The target was a nucleotidyltransferase domain-containing protein from a Rhodospirillaceae bacterium: MADVATTSEAGWHLPPHLAVGLSPTRIWGVEEAYRTTRRVLAGQPVRVWLFGSYAQGTVSRHSDIDIAVEAIGPVDRARLSDLIEALEDSNIPYYVDVVEVPASDTDYRAELEKTGIPWPID

The starting binder was this nanobody, numbered sequentially along its chain: EVQLVESGGGLVQAGGSLRLSCAASGSIRRIIGMGWYRQAPGKQRVVVASIILPTLLTYSNSVKGRFTISRDNAKNTVYLQMNSLKPEDTAVYYCWLEDNNGEEYWGQGTQVTVSS

Structure prediction before any mutation:
Amino acid sequence: MADVATTSEAGWHLPPHLAVGLSPTRIWGVEEAYRTTRRVLAGQPVRVWLFGSYAQGTVSRHSDIDIAVEAIGPVDRARLSDLIEALEDSNIPYYVDVVEVPASDTDYRAELEKTGIPWPID
Amino acid sequence: EVQLVESGGGLVQAGGSLRLSCAASGSIRRIIGMGWYRQAPGKQRVVVASIILPTLLTYSNSVKGRFTISRDNAKNTVYLQMNSLKPEDTAVYYCWLEDNNGEEYWGQGTQVTVSS
């Protein structure tokens, strides 16, 4: 029997404890950034995190939405450019910052694993 | 400097209707979000309905199908049409706006009381 439930379970939502005190616009914005990232990076060998103030619960009126992308295999570089362009063309009314995680920066990756929120891609 | 003034609250019997209005005035930057929150006694203020501009409407599950959020063409007035009211809708209702600089503005609140 086909497992149709996998398509109905594909969403990510900001954890409730991090959504406390955020406007509906900010909650929608970060979740739309997720949906855009999942759509554009589908099938790519990457790990992705939400990090910064949204992941730490310290969002202020100047906060960017911060996304980190780590290549864990060969990545089509056009997809990374497409992601930045898709986020800029979206209706998200906040700045979205996409940071590539350097393979040599193991301290940065370790910090993301501790403090970031992993985004399920695929 | 930015002021939000709610009106339309009051006492109504269960099953009845109310229409809330919120007028915004002052030096308002471009609006990116507007909506209504409510706070029942002893509870946290929660979102009821919102407009994420230009046209995305959101509703809490408890009010879907009963409440309708709208705005006028000038984009400085937001409304909440509340139908089929229930006692659990009793709360202070707050108008909310967010501008494109991330500033949020709140009204003073208007009491809605739904009697059984």

Every structure and outcome here came from computed predictions, with no affinity measured.

All told, the Glu98Asn/Glu104Thr variant was predicted to bind far more weakly than the starting baseline. In the binder's CDR3, Glu98 had hydrogen-bonded to target Ser23 and Tyr94, while Glu104 only grazed target Gly21 and Ser23. The variant could not be placed reliably. A shorter, neutral asparagine may have failed to reach those hydrogen-bond partners, though neither swap was tested alone.

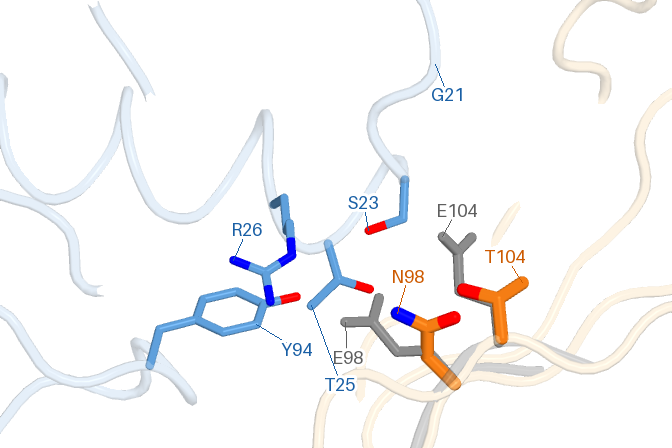
Glu98Asn/Glu104Thr laid onto the earlier pose, with old side chains gray, new ones orange and target residues, including Ser23 and Tyr94, blue. Dashes in these pictures mark polar contacts in a single prediction; the text goes by what most predictions agree on, which may be fewer bonds.

Looking at Ile32Asp/Asn101Arg, the predicted binding verdict was strongly unfavorable. Ile32 in CDR1 had rested against target Thr25, Pro93 and Tyr94, whereas binder Asn101 hardly met target Arg61 and His62. No dependable pose emerged, perhaps because a charged aspartate is costly to bury against a largely nonpolar patch.

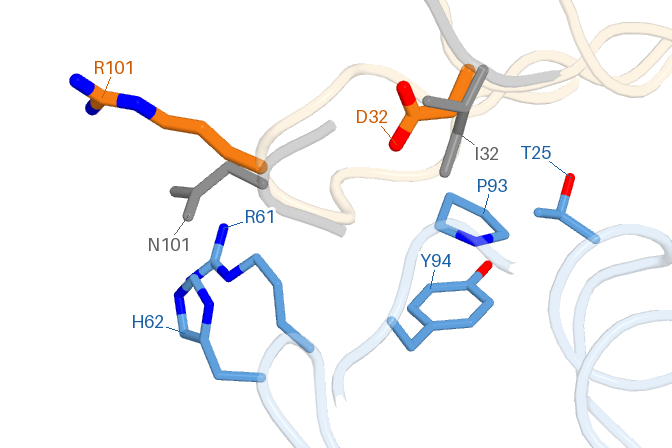
Ile32Asp/Asn101Arg with target Thr25, Arg61, Pro93 and Tyr94.

I'd call Leu56Phe/Gly102His a predicted winner for binding, and it became the baseline. In CDR2, Phe56 kept leucine's contact with target Trp28. In CDR3, histidine lay against target Arg61 and Tyr94, where glycine had offered almost nothing. Binder Asn101 gained a backbone hydrogen bond to target Arg61, and binder Ile52 reached target Pro24, although binder Ile32 lost target Tyr94. The added rings plausibly filled out the interface, but their contributions were not separated here.

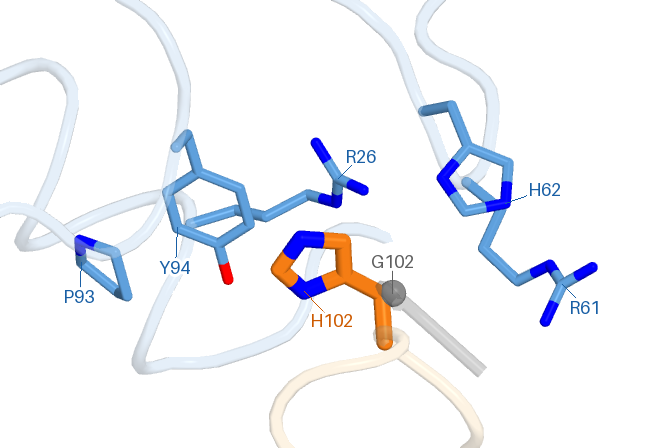
Gly102His with target Arg61, Pro93 and Tyr94.

All told, Ser50Glu/Glu103Asp was expected to bind much more weakly. Ser50 in CDR2 had touched target Pro24, and Glu103 in CDR3 had formed a salt bridge with target Arg61. With no trustworthy structure for the variant, one can only infer that a larger, charged side chain suited the space beside the proline poorly.

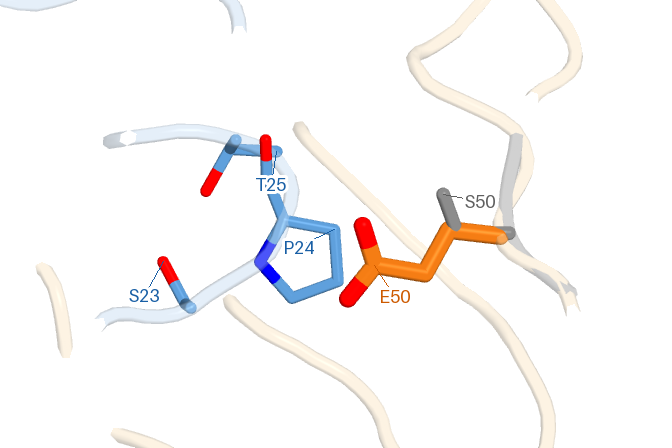
Ser50Glu laid onto the earlier pose beside target Pro24.

For Pro54Gly/Glu103Arg, the computed binding verdict was favorable, and both swaps were carried forward. The contacts at binder position 103 did not explain this: a salt bridge with target Arg61 gave way to two neighboring positive charges. In CDR2, Gly54 made no steady contact, but adjacent Leu53 newly settled against target Trp28 and Asn91. Removing the rigid proline may have let the loop fit better.

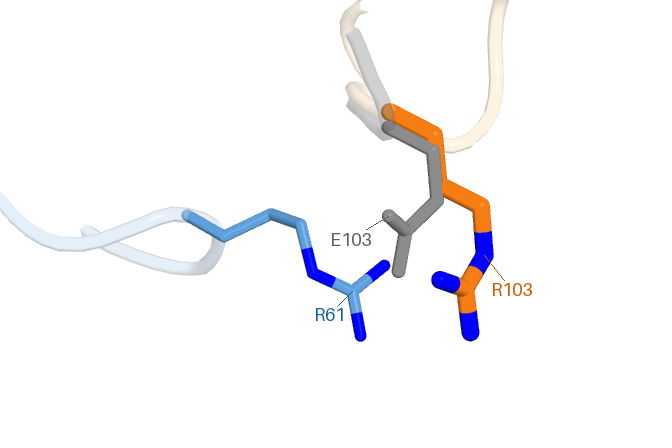
Glu103Arg with target Arg61.

I'd call Ile52Asp/Phe56Tyr/Trp96Ile a heavy loser in predicted binding. Binder Ile52 had spanned target Pro24, Thr25 and Trp28, with binder Phe56 also on that tryptophan and CDR3's Trp96 against target Ser23 and Pro24. The variant had no convincing placement. Putting a charge in Ile52's snug site was a likely cause, though the other swaps could have contributed.

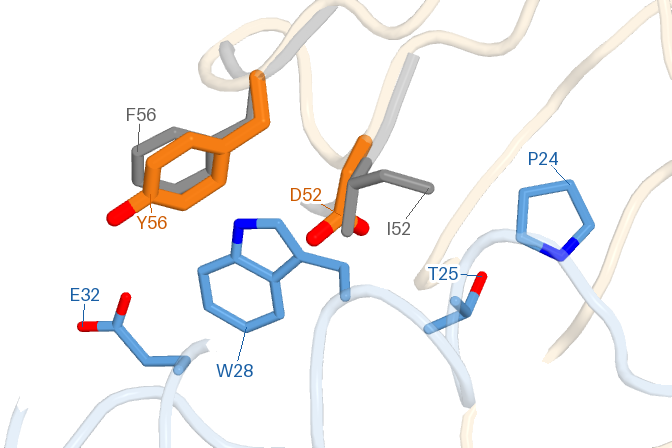
Ile52Asp/Phe56Tyr laid onto the earlier pose near target Pro24, Thr25 and Trp28.

All told, Ile32Leu/Ile52Asn/Thr58Leu was modelled as a far weaker binder. The two binder isoleucines had flanked target Thr25, while Thr58 in CDR2 only brushed target Pro24. The pose became uncertain. Even an uncharged polar group may have been unwelcome at position 52, or leucine's different branching may have spoiled the fit at 32.

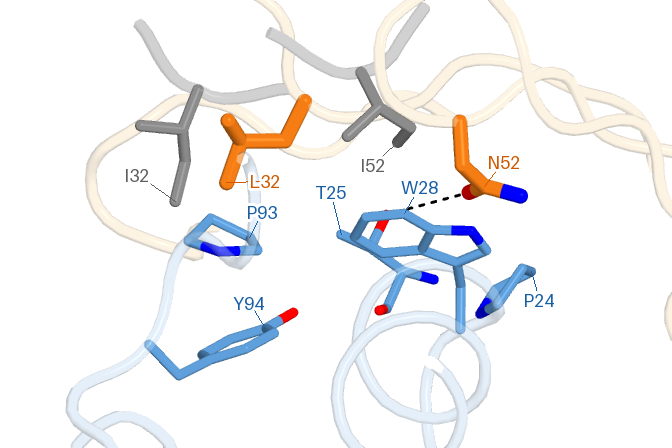
Ile32Leu/Ile52Asn with target Pro24, Thr25, Trp28 and Pro93.

Looking at Phe56Tyr/Glu104Leu, the predicted binding verdict was neutral, so the baseline stayed. Binder Tyr56 remained against target Trp28 and added a hydrogen bond to target Asn91. Binder Leu104 closed onto target Ser23 as binder Trp96 lost it, and binder Leu53 reached target Pro93. New contacts alone did not guarantee an improvement.

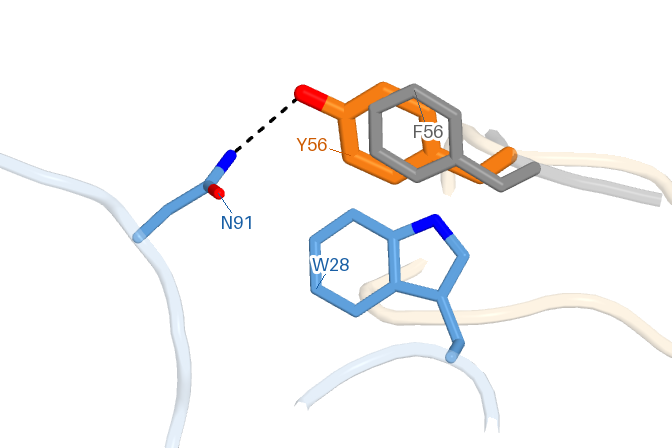
Phe56Tyr with target Trp28 and Asn91.

I'd call Gly33Leu/Phe56Tyr/Arg103Pro a loser by a wide margin for predicted binding. No reliable complex was found. Since Tyr56 had been tolerated in the previous round, suspicion fell on the other swaps. Leucine added bulk where CDR1's Gly33 had skimmed target Thr25, and proline could have constrained CDR3 near target Arg61.

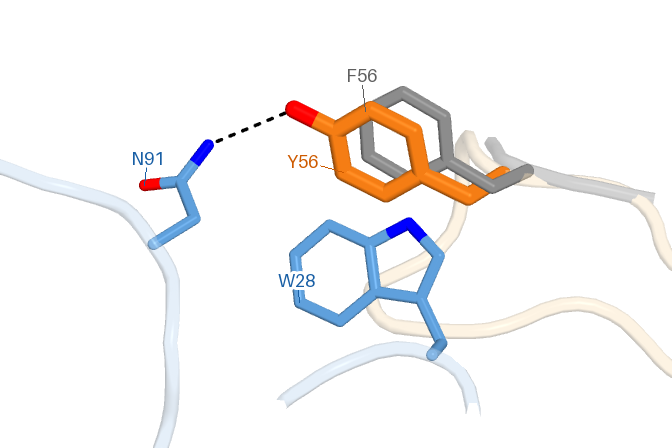
Phe56Tyr beside target Trp28 and Asn91.

All told, Ile32Phe/Gly33Gln was predicted to bind far more weakly. Binder Ile32 had fitted against target Thr25 and Pro93, and both swaps enlarged this stretch of CDR1. Crowding was a reasonable explanation, although the variant gave no credible pose in which to check it.

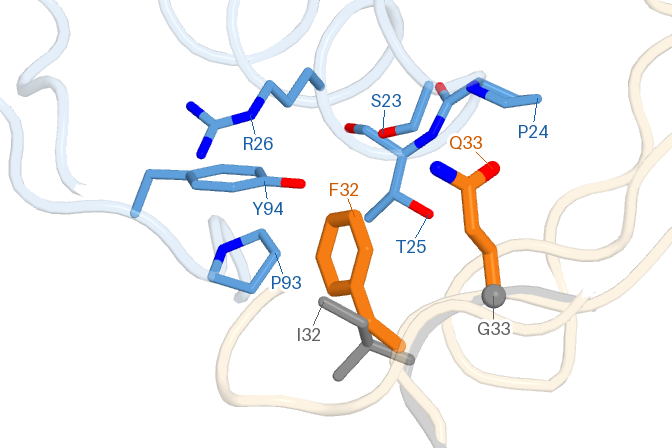
Ile32Phe/Gly33Gln laid onto the earlier pose near target Thr25 and Pro93.

For Gly33Arg/Asn101Leu, the computed binding verdict was sharply unfavorable. The binder's placement was again unresolved. Its Asn101 had bonded to target Arg61 through the backbone, which leucine could in principle also do, so the long, charged arginine beside target Thr25 seemed the likelier problem.

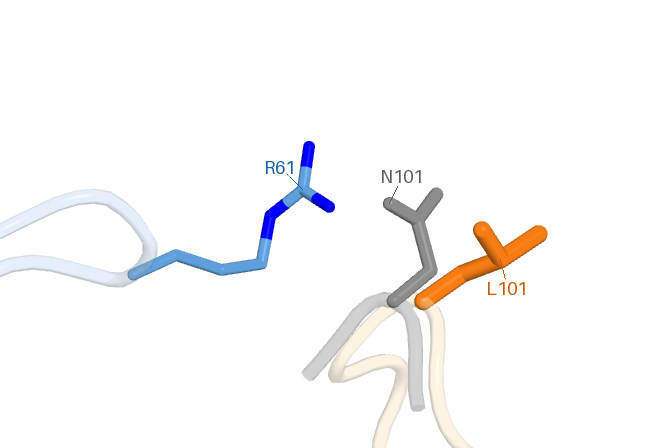
Asn101Leu laid onto the earlier pose beside target Arg61.

I'd call Leu53Tyr/Arg103Gly a major loser for modelled binding. Binder Tyr53 hydrogen-bonded to the backbone of target Asn91 and touched target Pro93, but gave up leucine's contact with target Trp28. Binder Gly103 scarcely reached target Arg61. Despite some gains elsewhere, binder His102 also lost that arginine, and binder Ile52 lost target Pro24. The new contacts apparently did not repay the disturbed packing.

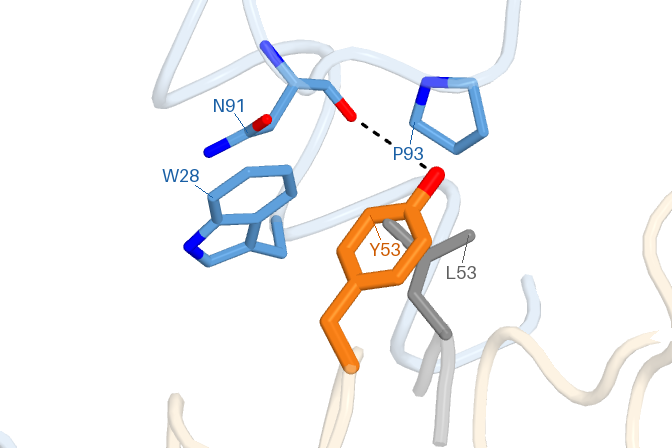
Leu53Tyr with target Trp28, Asn91 and Pro93.

All told, Ile52Met/Phe56Glu was expected to bind much more weakly. Both original binder residues had leaned on target Trp28, and the variant could not be positioned with confidence. Glutamate was probably a poor partner for the indole face, and flexible methionine may not have reproduced isoleucine's compact fit.

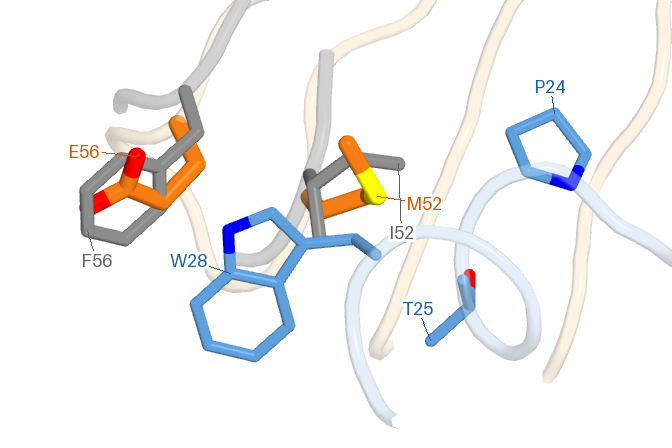
Ile52Met/Phe56Glu with target Pro24, Thr25 and Trp28.

Looking at Phe56Trp/Trp96Phe/His102Met, the predicted binding verdict was very unfavorable. Binder positions 56 and 96 kept their partners. Binder Met102 lay against target Pro93 and Tyr94, but lacked the baseline histidine's contact with target Arg61 and its hydrogen bond to the Pro93 backbone. Those losses may have mattered, but so might the changed ring sizes.

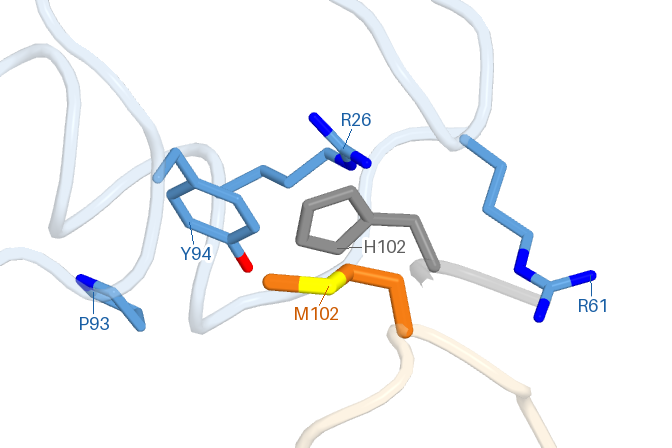
His102Met with target Arg61, Pro93 and Tyr94.

I'd call Gly33Phe/Ile52Lys a severe loser for predicted binding. It put a large ring next to target Thr25 and a charge where binder Ile52 had covered target Pro24, Thr25 and Trp28. No dependable pose resulted, as in the earlier rounds that changed either position.

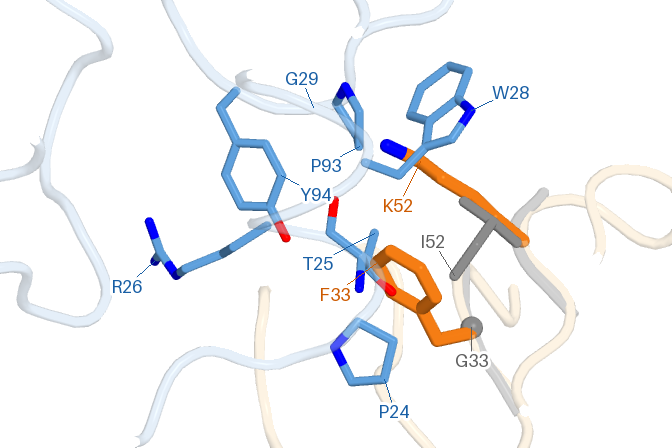
Gly33Phe/Ile52Lys laid onto the earlier pose near target Pro24, Thr25 and Trp28.

All told, Thr58Ile/Glu98Tyr was computed to bind far more weakly. In the baseline, binder Glu98 hydrogen-bonded to target Ser23, Thr25 and Tyr94, while binder Thr58 barely reached target Pro24. The variant's pose was unreliable. A carboxylate can accept bonds from several hydroxyls at once, an arrangement that bulky tyrosine probably could not reproduce.

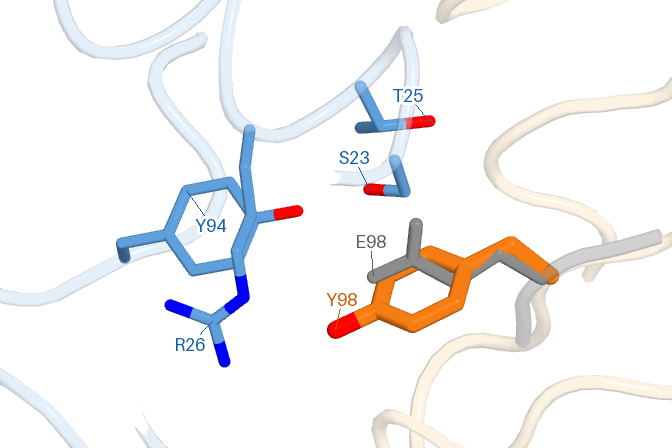
Glu98Tyr laid onto the earlier pose near target Ser23, Thr25 and Tyr94.

For Leu53Trp/Trp96Met, the modelled binding verdict was strongly unfavorable. Like tyrosine before it, binder Trp53 bonded to the backbone of target Asn91 and left target Trp28. Binder Met96 still met target Ser23 and Pro24, but the pose shifted, giving framework residues Tyr37, Gln44 and Val47 new contacts. A large ring at 53 may have been hard to accommodate.

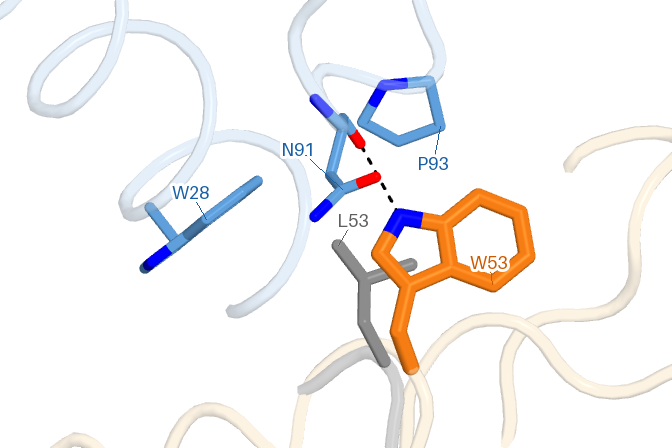
Leu53Trp with target Trp28, Asn91 and Pro93.

I'd call Phe56Ile/His102Gly neutral for predicted binding, and the baseline was kept. Binder Ile56 still covered target Trp28. Glycine gave up the histidine's packing and hydrogen bond, while binder Ile32 regained target Tyr94, perhaps compensating. Neither ring appeared indispensable in this setting.

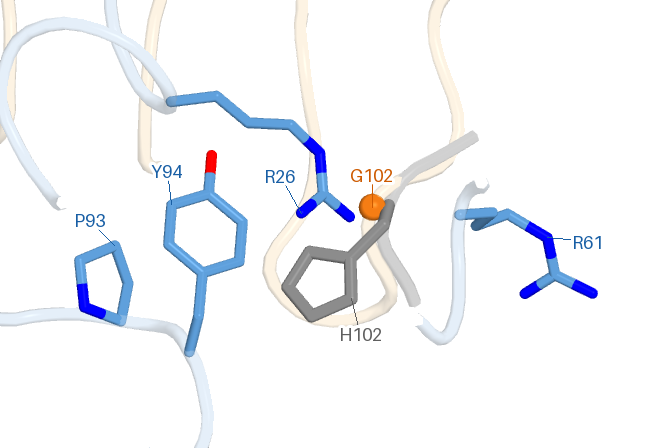
His102Gly with target Arg61, Pro93 and Tyr94.

All told, Phe56Tyr/Trp96His/Asn101Thr was predicted to bind more strongly, and it became the baseline. Binder Tyr56 again combined contact with target Trp28 and a hydrogen bond to target Asn91. Binder His96 only grazed target Ser23 and Pro24, and binder Thr101 preserved the backbone bond to target Arg61. Target Thr25 lost its bond to binder Glu98 but gained one to the backbone of binder Ile32, and binder Leu53 reached target Pro93. Because Tyr56 had also appeared in a neutral round, the gain could not be assigned to it alone.

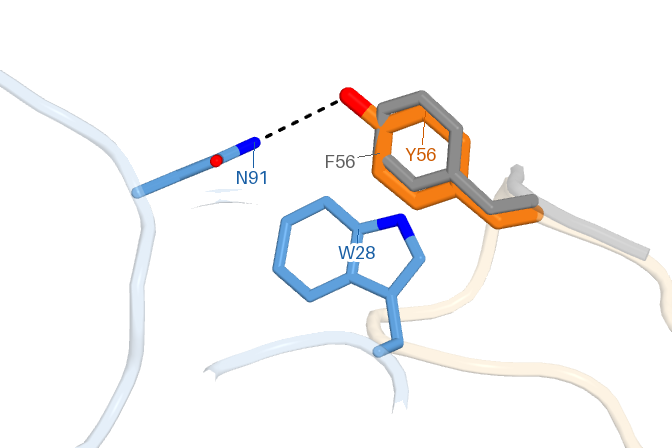
Phe56Tyr near target Trp28 and Asn91.

The best design overall, predicted to bind far better than the start, carried Pro54Gly/Leu56Tyr/Trp96His/Asn101Thr/Gly102His/Glu103Arg: EVQLVESGGGLVQAGGSLRLSCAASGSIRRIIGMGWYRQAPGKQRVVVASIILGTYLTYSNSVKGRFTISRDNAKNTVYLQMNSLKPEDTAVYYCHLEDNTHREYWGQGTQVTVSS

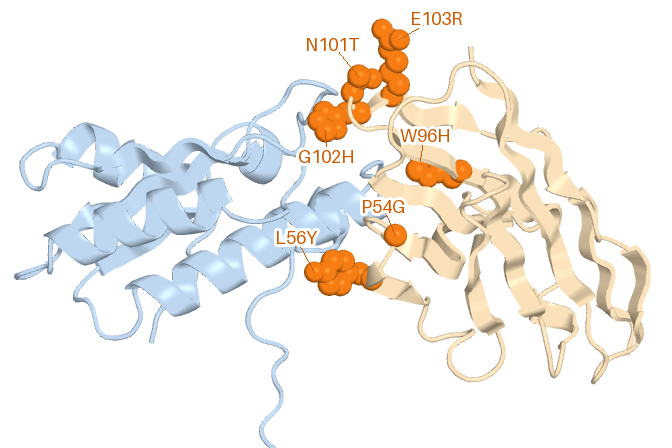
The final complex, with the target pale blue, the binder pale orange and side chains that differ from the start as orange spheres.

The predictions favored compact hydrophobic side chains at binder positions 32, 52 and 53, covering target Pro24, Thr25, Trp28 and Pro93, with glycine at 33 and a small serine at 50. They also favored keeping binder Glu98 to hydrogen-bond with target Ser23 and Tyr94. Binder position 56 accepted several side chains offering a nonpolar surface to target Trp28, and tyrosine also reached target Asn91. Around target Arg61, the best design used the binder's backbone at 101, a replaceable histidine at 102 and arginine at 103, so the original salt bridge was dispensable.

The predictions disfavored variants with charged or polar replacements in the hydrophobic cluster, bulk at 33, glutamate at 50 or 56, large aromatics at 53, or loss of the carboxylate at 98. Since every round combined swaps, these preferences remain inferences from recurring patterns.